The starting design was a helical minibinder of 74 residues, set against a largely helical patch of a TIGR03936 family radical SAM-associated protein from an Omnitrophica bacterium.

Target sequence: MVERIQLRVRFMKTGLMRYISHLDFVRLMHRVLRRAEIPYALTCGFNRHPKIKFGPALKLGKEGEVETTFFLASRVDADEFKKKMEGQLTNDIRIVDIFYEK

Starting design: NDFLASLSPDDLSLLFSEGLRLALRALEQLQKAGASPAAIRRAERAVARAGKRKERRDRRRNPPELEAYEDFNQ

Co-folded model of the target and the binder:
């Protein structure tokens, strides 16, 4: 298997974003990646989409953190990634930790 | 609610069903009126229920292959 570029990102969901479902959070992340022009990797198979690993879903209405791993086609400076992504999000979803997985 | 106005039309439509928006509007009205903490908590629970209804509806409409959006380690 070719080694993949994996960027770990912890999001904080607050405010009204506490009331969106995990499925909607996934869909939002797909849209935000495209709008931010992030060089994301695609999944294999018939219905190709950005390759993202999501950690445990939060209970609807709860404030908290969502762990993610973004698989990228090329490296992006972590601060640049944060700036680009948060530019496409409201203040109710922020990045509180970000690093490349070894 | 300035937050909803800050969303793009596409994001608003994706994330907030009409029922969810109505529940959020009702919560906002109670907050503006200075309603009791108990009334606010009841309205917040109503918002959460509306969010769950949207989630259940979306799952019924999504084909089983949509679980692949949550598939890890592909």
């Amino acid at each position: 298997m070719v080694e993949r570029i994996q960027l770990r990102v912890r999001f904080m969901k607050t405010g009204l974003m506490r009331y969106i479902s995990h499925l909607d959070f996934v869909r939002l992340m797909h849209r935000v990646l495209r709008r931010a022009e992030i060089p994301y990797a695609l999944t294999c198979g018939f219905n190709r989409h950005p390759k993202i690993k999501f950690g445990p879903a939060l209970k609807l209405g709860k404030e908290g953190e969502v762990e993610t791993t973004f698989f990228l086609a090329s490296r992006v400076d972590a601060d640049e990634f944060k700036k680009k992504m948060e530019g496409q999000l409201t203040n109710d979803i922020r990045i509180v930790d970000i690093f490349y997985e070894k | 609610n300035d937050f909803l106005a800050s969303l793009s039309p596409d994001d608003l439509s994706l994330l907030f069903s009409e029922g969810l928006r109505l529940a959020l509007r009702a919560l906002e009205q109670l907050q503006k009126a200075g309603a009791s903490p108990a009334a606010i908590r009841r309205a917040e629970r109503a918002v959460a229920r509306a969010g769950k209804r949207k989630e259940r509806r979306d799952r019924r409409r999504n084909p089983p292959e949509l679980e692949a959006y949550e598939d890890f380690n592909q």

On the binder's first helix, L15 nestled among target M17, I20, D24 and L28, L14 lay along target R27 and R31, and D11 formed a salt bridge with target R35. The binder's F3 and L24 both met target L16. On its third helix, V47 rested against target Y19, while K54 and D58 paired with target D24 and R27, respectively. All structures and outcomes here were computed, and none was confirmed by experiment.

Round 1 made L15I, under which predicted affinity moved downward. Isoleucine kept target D24 and L28 but lost M17 and I20, and binder D10 and L14 also lost contacts with the target's arginines. Isoleucine matches leucine in size but branches nearer the backbone, so shape probably mattered.

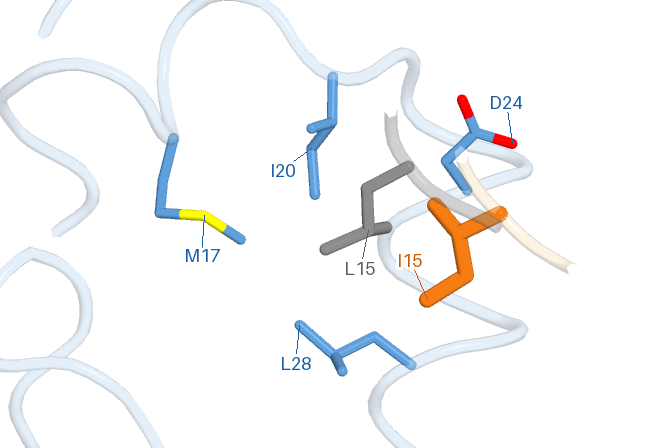
L15I beside target M17, I20, D24 and L28, with the old side chain gray, the new one orange and the target's residues blue. Only one of the repeated predictions is pictured each time, with dashes for its possible hydrogen bonds; only those that persist from model to model count as bonds in the text.

After K54P in round 2, modelled affinity stood far below that of the starting design. The lysine had formed a salt bridge with target D24, and the variant could not be placed reliably. Proline removes the charge and tends to break helices, and either effect could have been responsible.

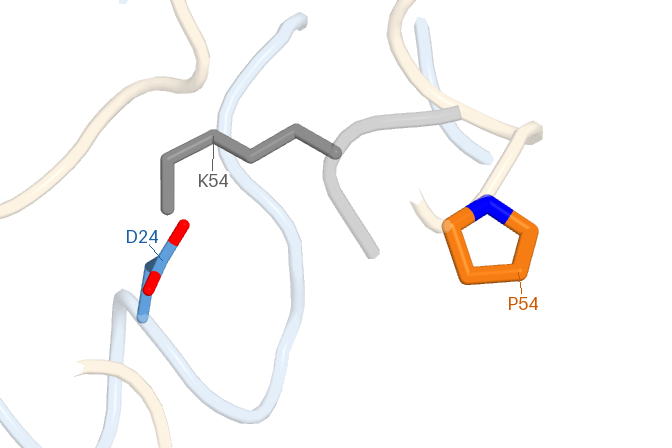
K54P near target D24, with the variant laid onto the earlier design's pose.

Round 3 tested L15V, which on this prediction would make binding weaker. Of leucine's four target partners, valine retained only D24. The shorter side chain apparently could not reach across the hydrophobic patch.

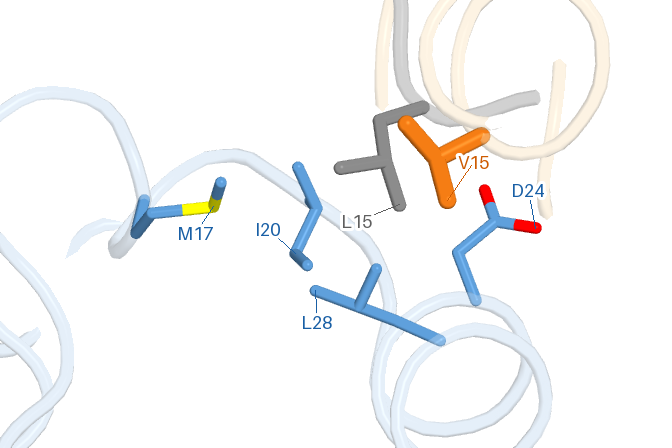
L15V with target M17, I20, D24 and L28.

In round 4, L15W produced much weaker predicted binding. Where leucine had fitted among four target residues, tryptophan left the binder without a dependable pose. Its double ring was presumably too bulky for the site.

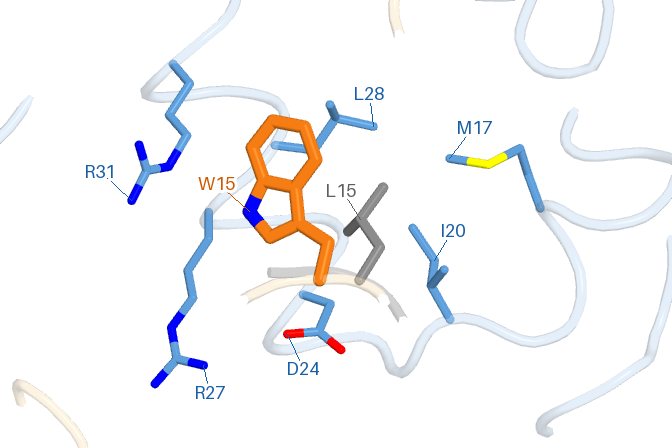
L15W with target M17, I20, D24, R27, L28 and R31.

Round 5 set L20F against the starting design, and the predicted advantage went to the variant by a wide margin. On the binder's second helix, leucine had only grazed target Y19, whereas phenylalanine packed against it. A broad ring plausibly covers a tyrosine better than leucine can. Elsewhere, binder D11 gained target L28 and binder F3 lost target T90. The variant became the best design so far.

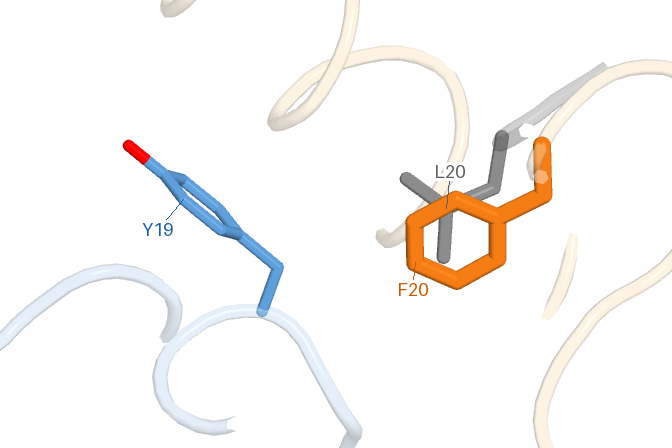
L20F beside target Y19.

Round 6 tried L14R, and modelled binding dropped sharply. Leucine had lain against target R27 and R31, but arginine brought its own positive charge close to R31. The pose shifted, and binder L15 lost target M17 and I20. Repulsion was a likely cause, and a new salt bridge from binder D11 to target R31 did not make up the loss.

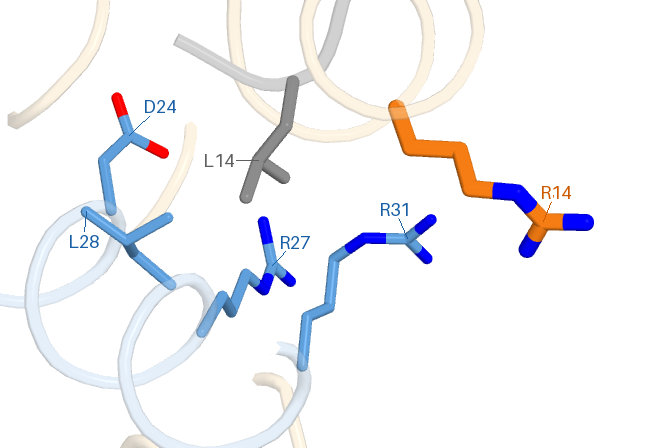
L14R with target D24, R27, L28 and R31.

Under V47I in round 7, computed affinity declined. Both side chains rested on target Y19. Elsewhere, binder E28 lost target L16 and binder A68 gained a backbone hydrogen bond to target H49. These contacts gave no clear reason for the decline.

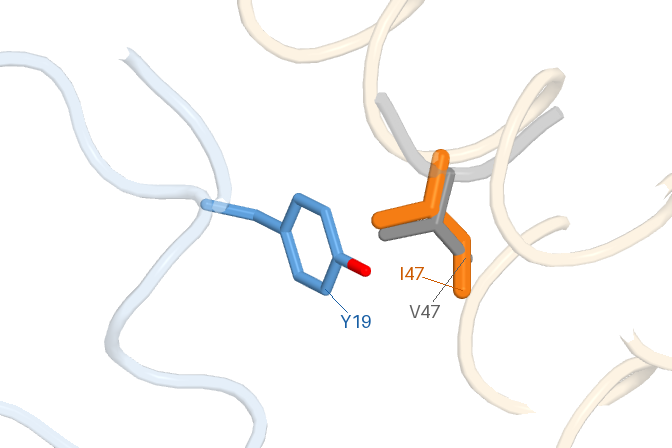
V47I beside target Y19.

Predicted affinity after E55Q in round 8 stood about level with that of the best design so far. Glutamine met target S21 as glutamate had, suggesting that this contact did not need a charge. A salt bridge also appeared between binder E44 and target R18, but the mutation was not kept.

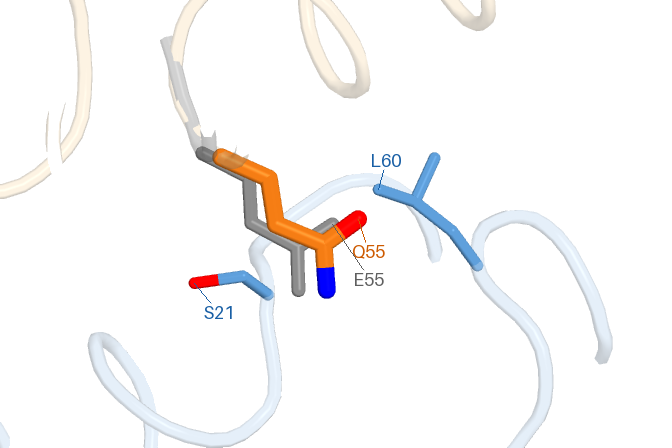
E55Q with target S21 and L60.

Round 9 made F72V, which was predicted to leave binding much the same. In the best design so far, this phenylalanine in the binder's tail had no consistent partner, and valine only brushed target I52 and K53. The ring seemed dispensable.

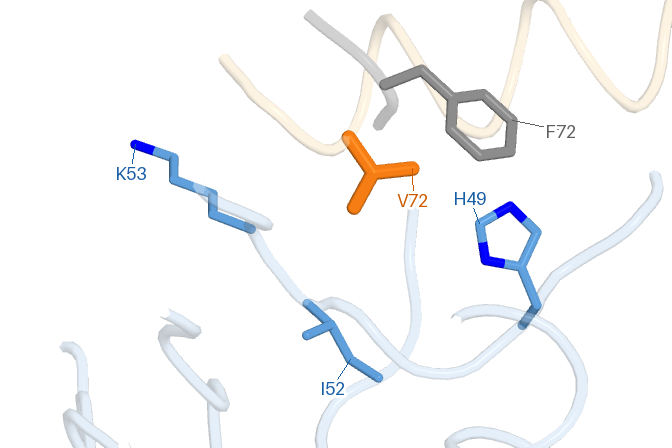
F72V near target H49, I52 and K53, with the old binder laid onto the new pose.

What N62S produced in round 10 was essentially unaltered binding in the model. Asparagine had skimmed target R27, and serine formed a hydrogen bond to it. A bond made from a loop may gain little over the bonds both partners can make with water.

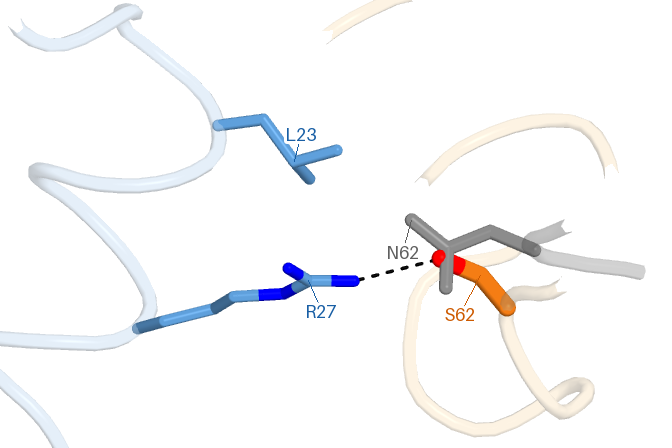
N62S with target L23 and R27.

Round 11 compared F3L with the best design so far, and the prediction went against the variant. Leucine kept phenylalanine's contacts with target L16 and M17 and added T90. The partners alone did not explain the loss, though the larger, flat ring may have covered them more closely.

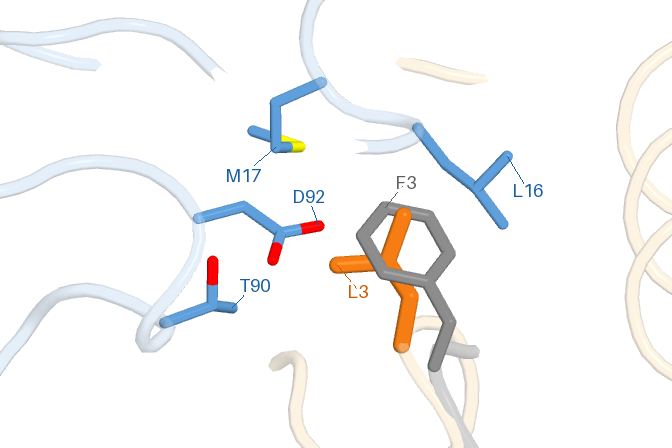
F3L with target L16, M17, T90 and D92.

Round 12 tried L15F, and predicted binding fell steeply. The ring touched target D24, R27 and L28 but gave up leucine's contacts with M17 and I20. Isoleucine and valine had lost the same pair, which suggested that this site needed leucine's shape as well as its hydrophobicity.

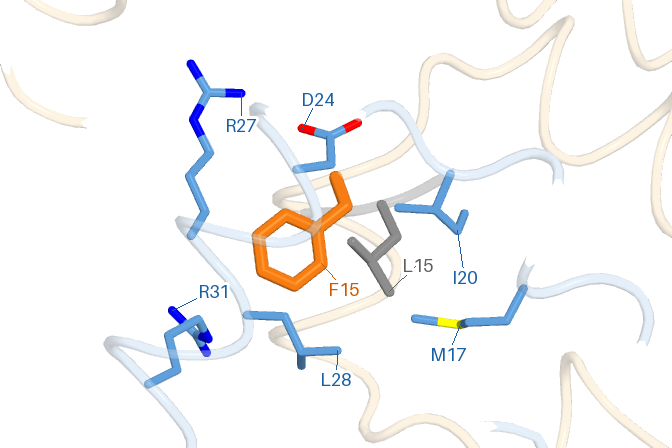
L15F with target M17, I20, D24, R27, L28 and R31.

Under Q74V in round 13, modelled affinity hardly moved. The binder's terminal glutamine had made glancing contact with target H22, F54, G55 and P56, and valine made equally faint contact with target K53 and F71. Neither appeared to anchor the tail.

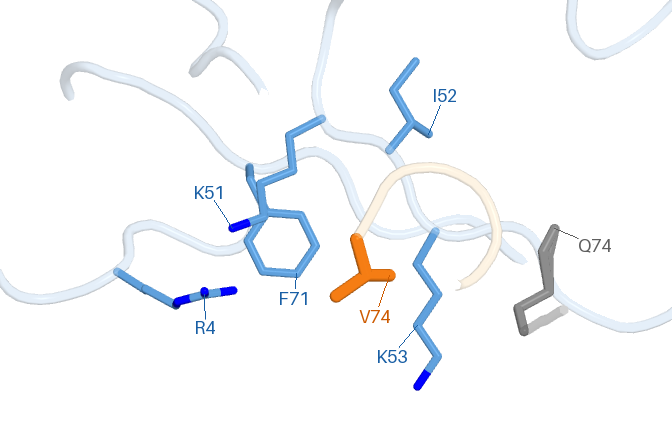
Q74V near target R4, K51, I52, K53 and F71, with the old binder laid onto the new pose.

After F3Y in round 14, expected affinity stood far below that of the best design so far. Tyrosine stayed on target L16 and M17 and added hydrogen bonds to T90 and D92, while binder E28 lost target L16. The new bonds would not suggest so large a loss, but stripping water from the hydroxyl and its partners may have cost more than they returned.

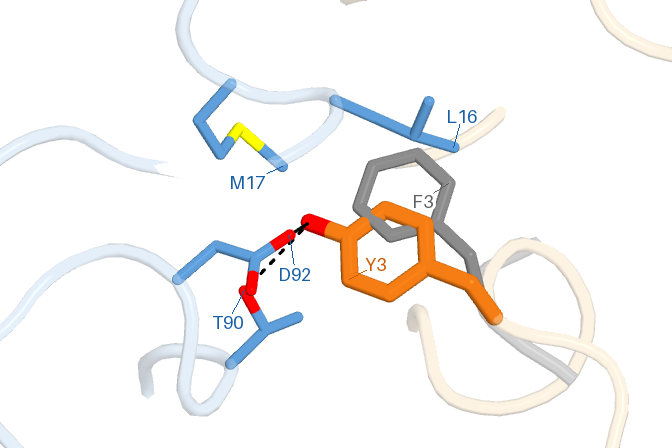
F3Y with target L16, M17, T90 and D92.

Round 15 tested D58Y, which was predicted to weaken binding. Aspartate had formed a salt bridge with target R27 while sitting near the like charge of target D24. Tyrosine replaced both interactions with packing against target L23 and R27. The salt bridge was apparently worth more than the packing and the relief from repulsion.

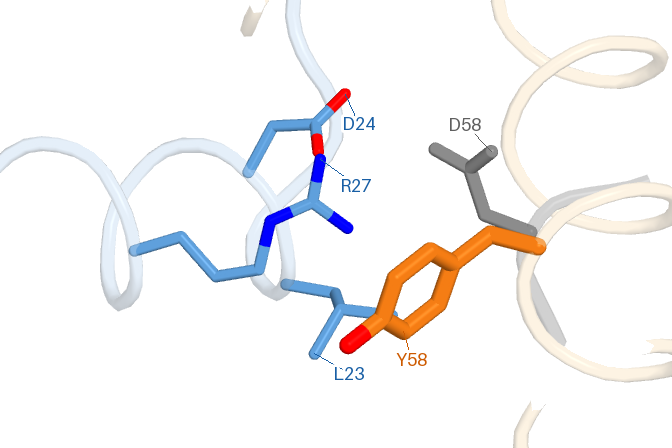
D58Y with target L23, D24 and R27.

In round 16, A48L produced tighter predicted binding. From the binder's third helix, alanine had reached only target Y19, while leucine spanned Y19 and L60, probably burying more hydrophobic surface. Binder L27 also gained target L16 and binder E44 paired with target R18, although binder L15 lost target L28. The mutation joined L20F in the best design so far.

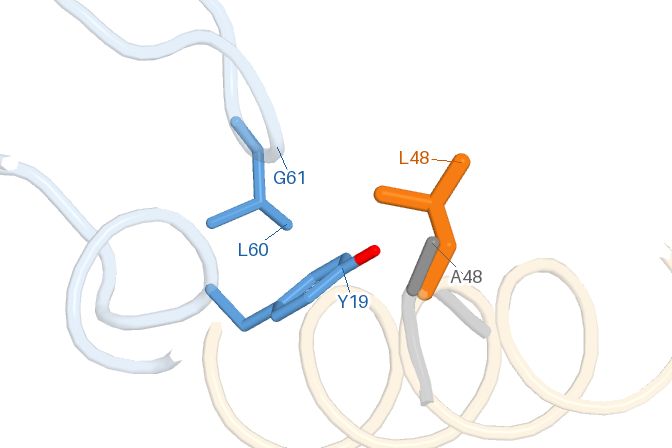
A48L with target Y19, L60 and G61.

Round 17 set Y69H against that double mutant, and the prediction was roughly a tie. Tyrosine, on the binder's fourth helix, had held no stable contact, and histidine came only lightly against target H49. The position seemed peripheral, and tyrosine stayed.

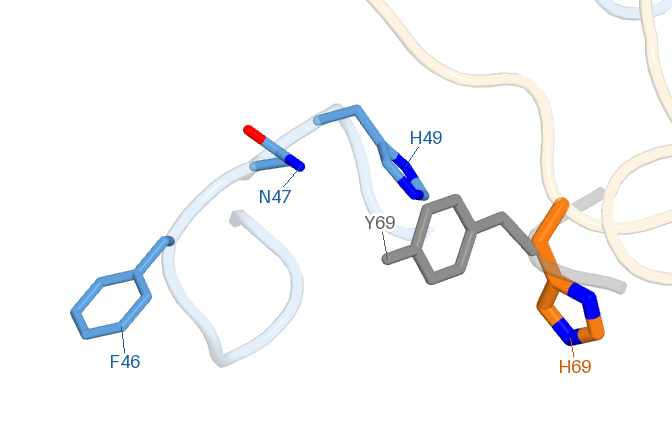
Y69H with target F46, N47 and H49.

Round 18 tried F20E, and computed binding dropped. Glutamate scarcely reached target Y19, where phenylalanine had packed, and binder L27 lost target L16 among other shifts. As with the original leucine, slight contact with the tyrosine went with a poorer prediction, supporting a role for the ring.

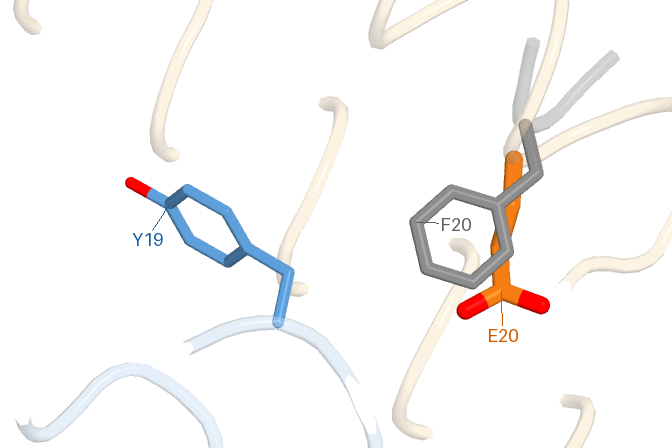
F20E beside target Y19.

The best design overall was L20F/A48L, which had a confidently modelled interface and was predicted to bind far better than the start.

Final design: NDFLASLSPDDLSLLFSEGFRLALRALEQLQKAGASPAAIRRAERAVLRAGKRKERRDRRRNPPELEAYEDFNQ

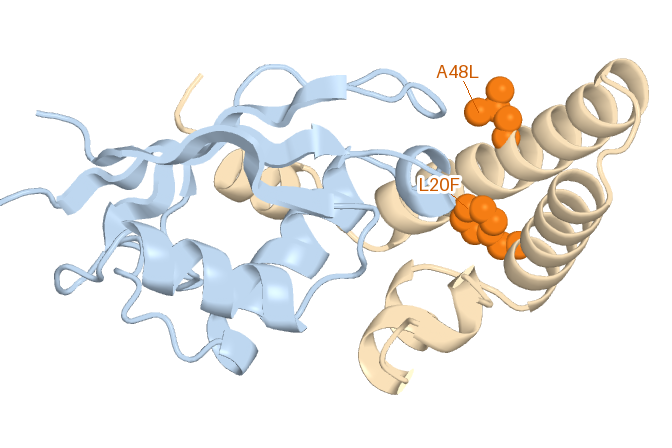
The whole final complex, with the target pale blue, the binder pale orange and the side chains changed by L20F/A48L shown as orange spheres.

The predictions favored a binder that covered the target's hydrophobic L16, M17, Y19 and I20 with closely fitting side chains. Both gains came around target Y19, from an aromatic ring at binder position 20 and a leucine at 48 that also reached target L60. On the binder, position 15 preferred leucine to smaller, differently branched or aromatic residues, position 3 preferred phenylalanine to leucine or tyrosine, and position 47 preferred valine to isoleucine.

Along the target's charged D24, R27 and R31, the predictions favored keeping binder L14 and the salt bridges from K54 and D58, although K54 was compared only with proline. They argued against a positive charge at position 14, proline within the third helix, and trading D58 for an aromatic ring. The mutations tried at binder positions 55, 62, 69, 72 and 74 made little predicted difference, and an added hydrogen bond was not in itself a sign of improvement.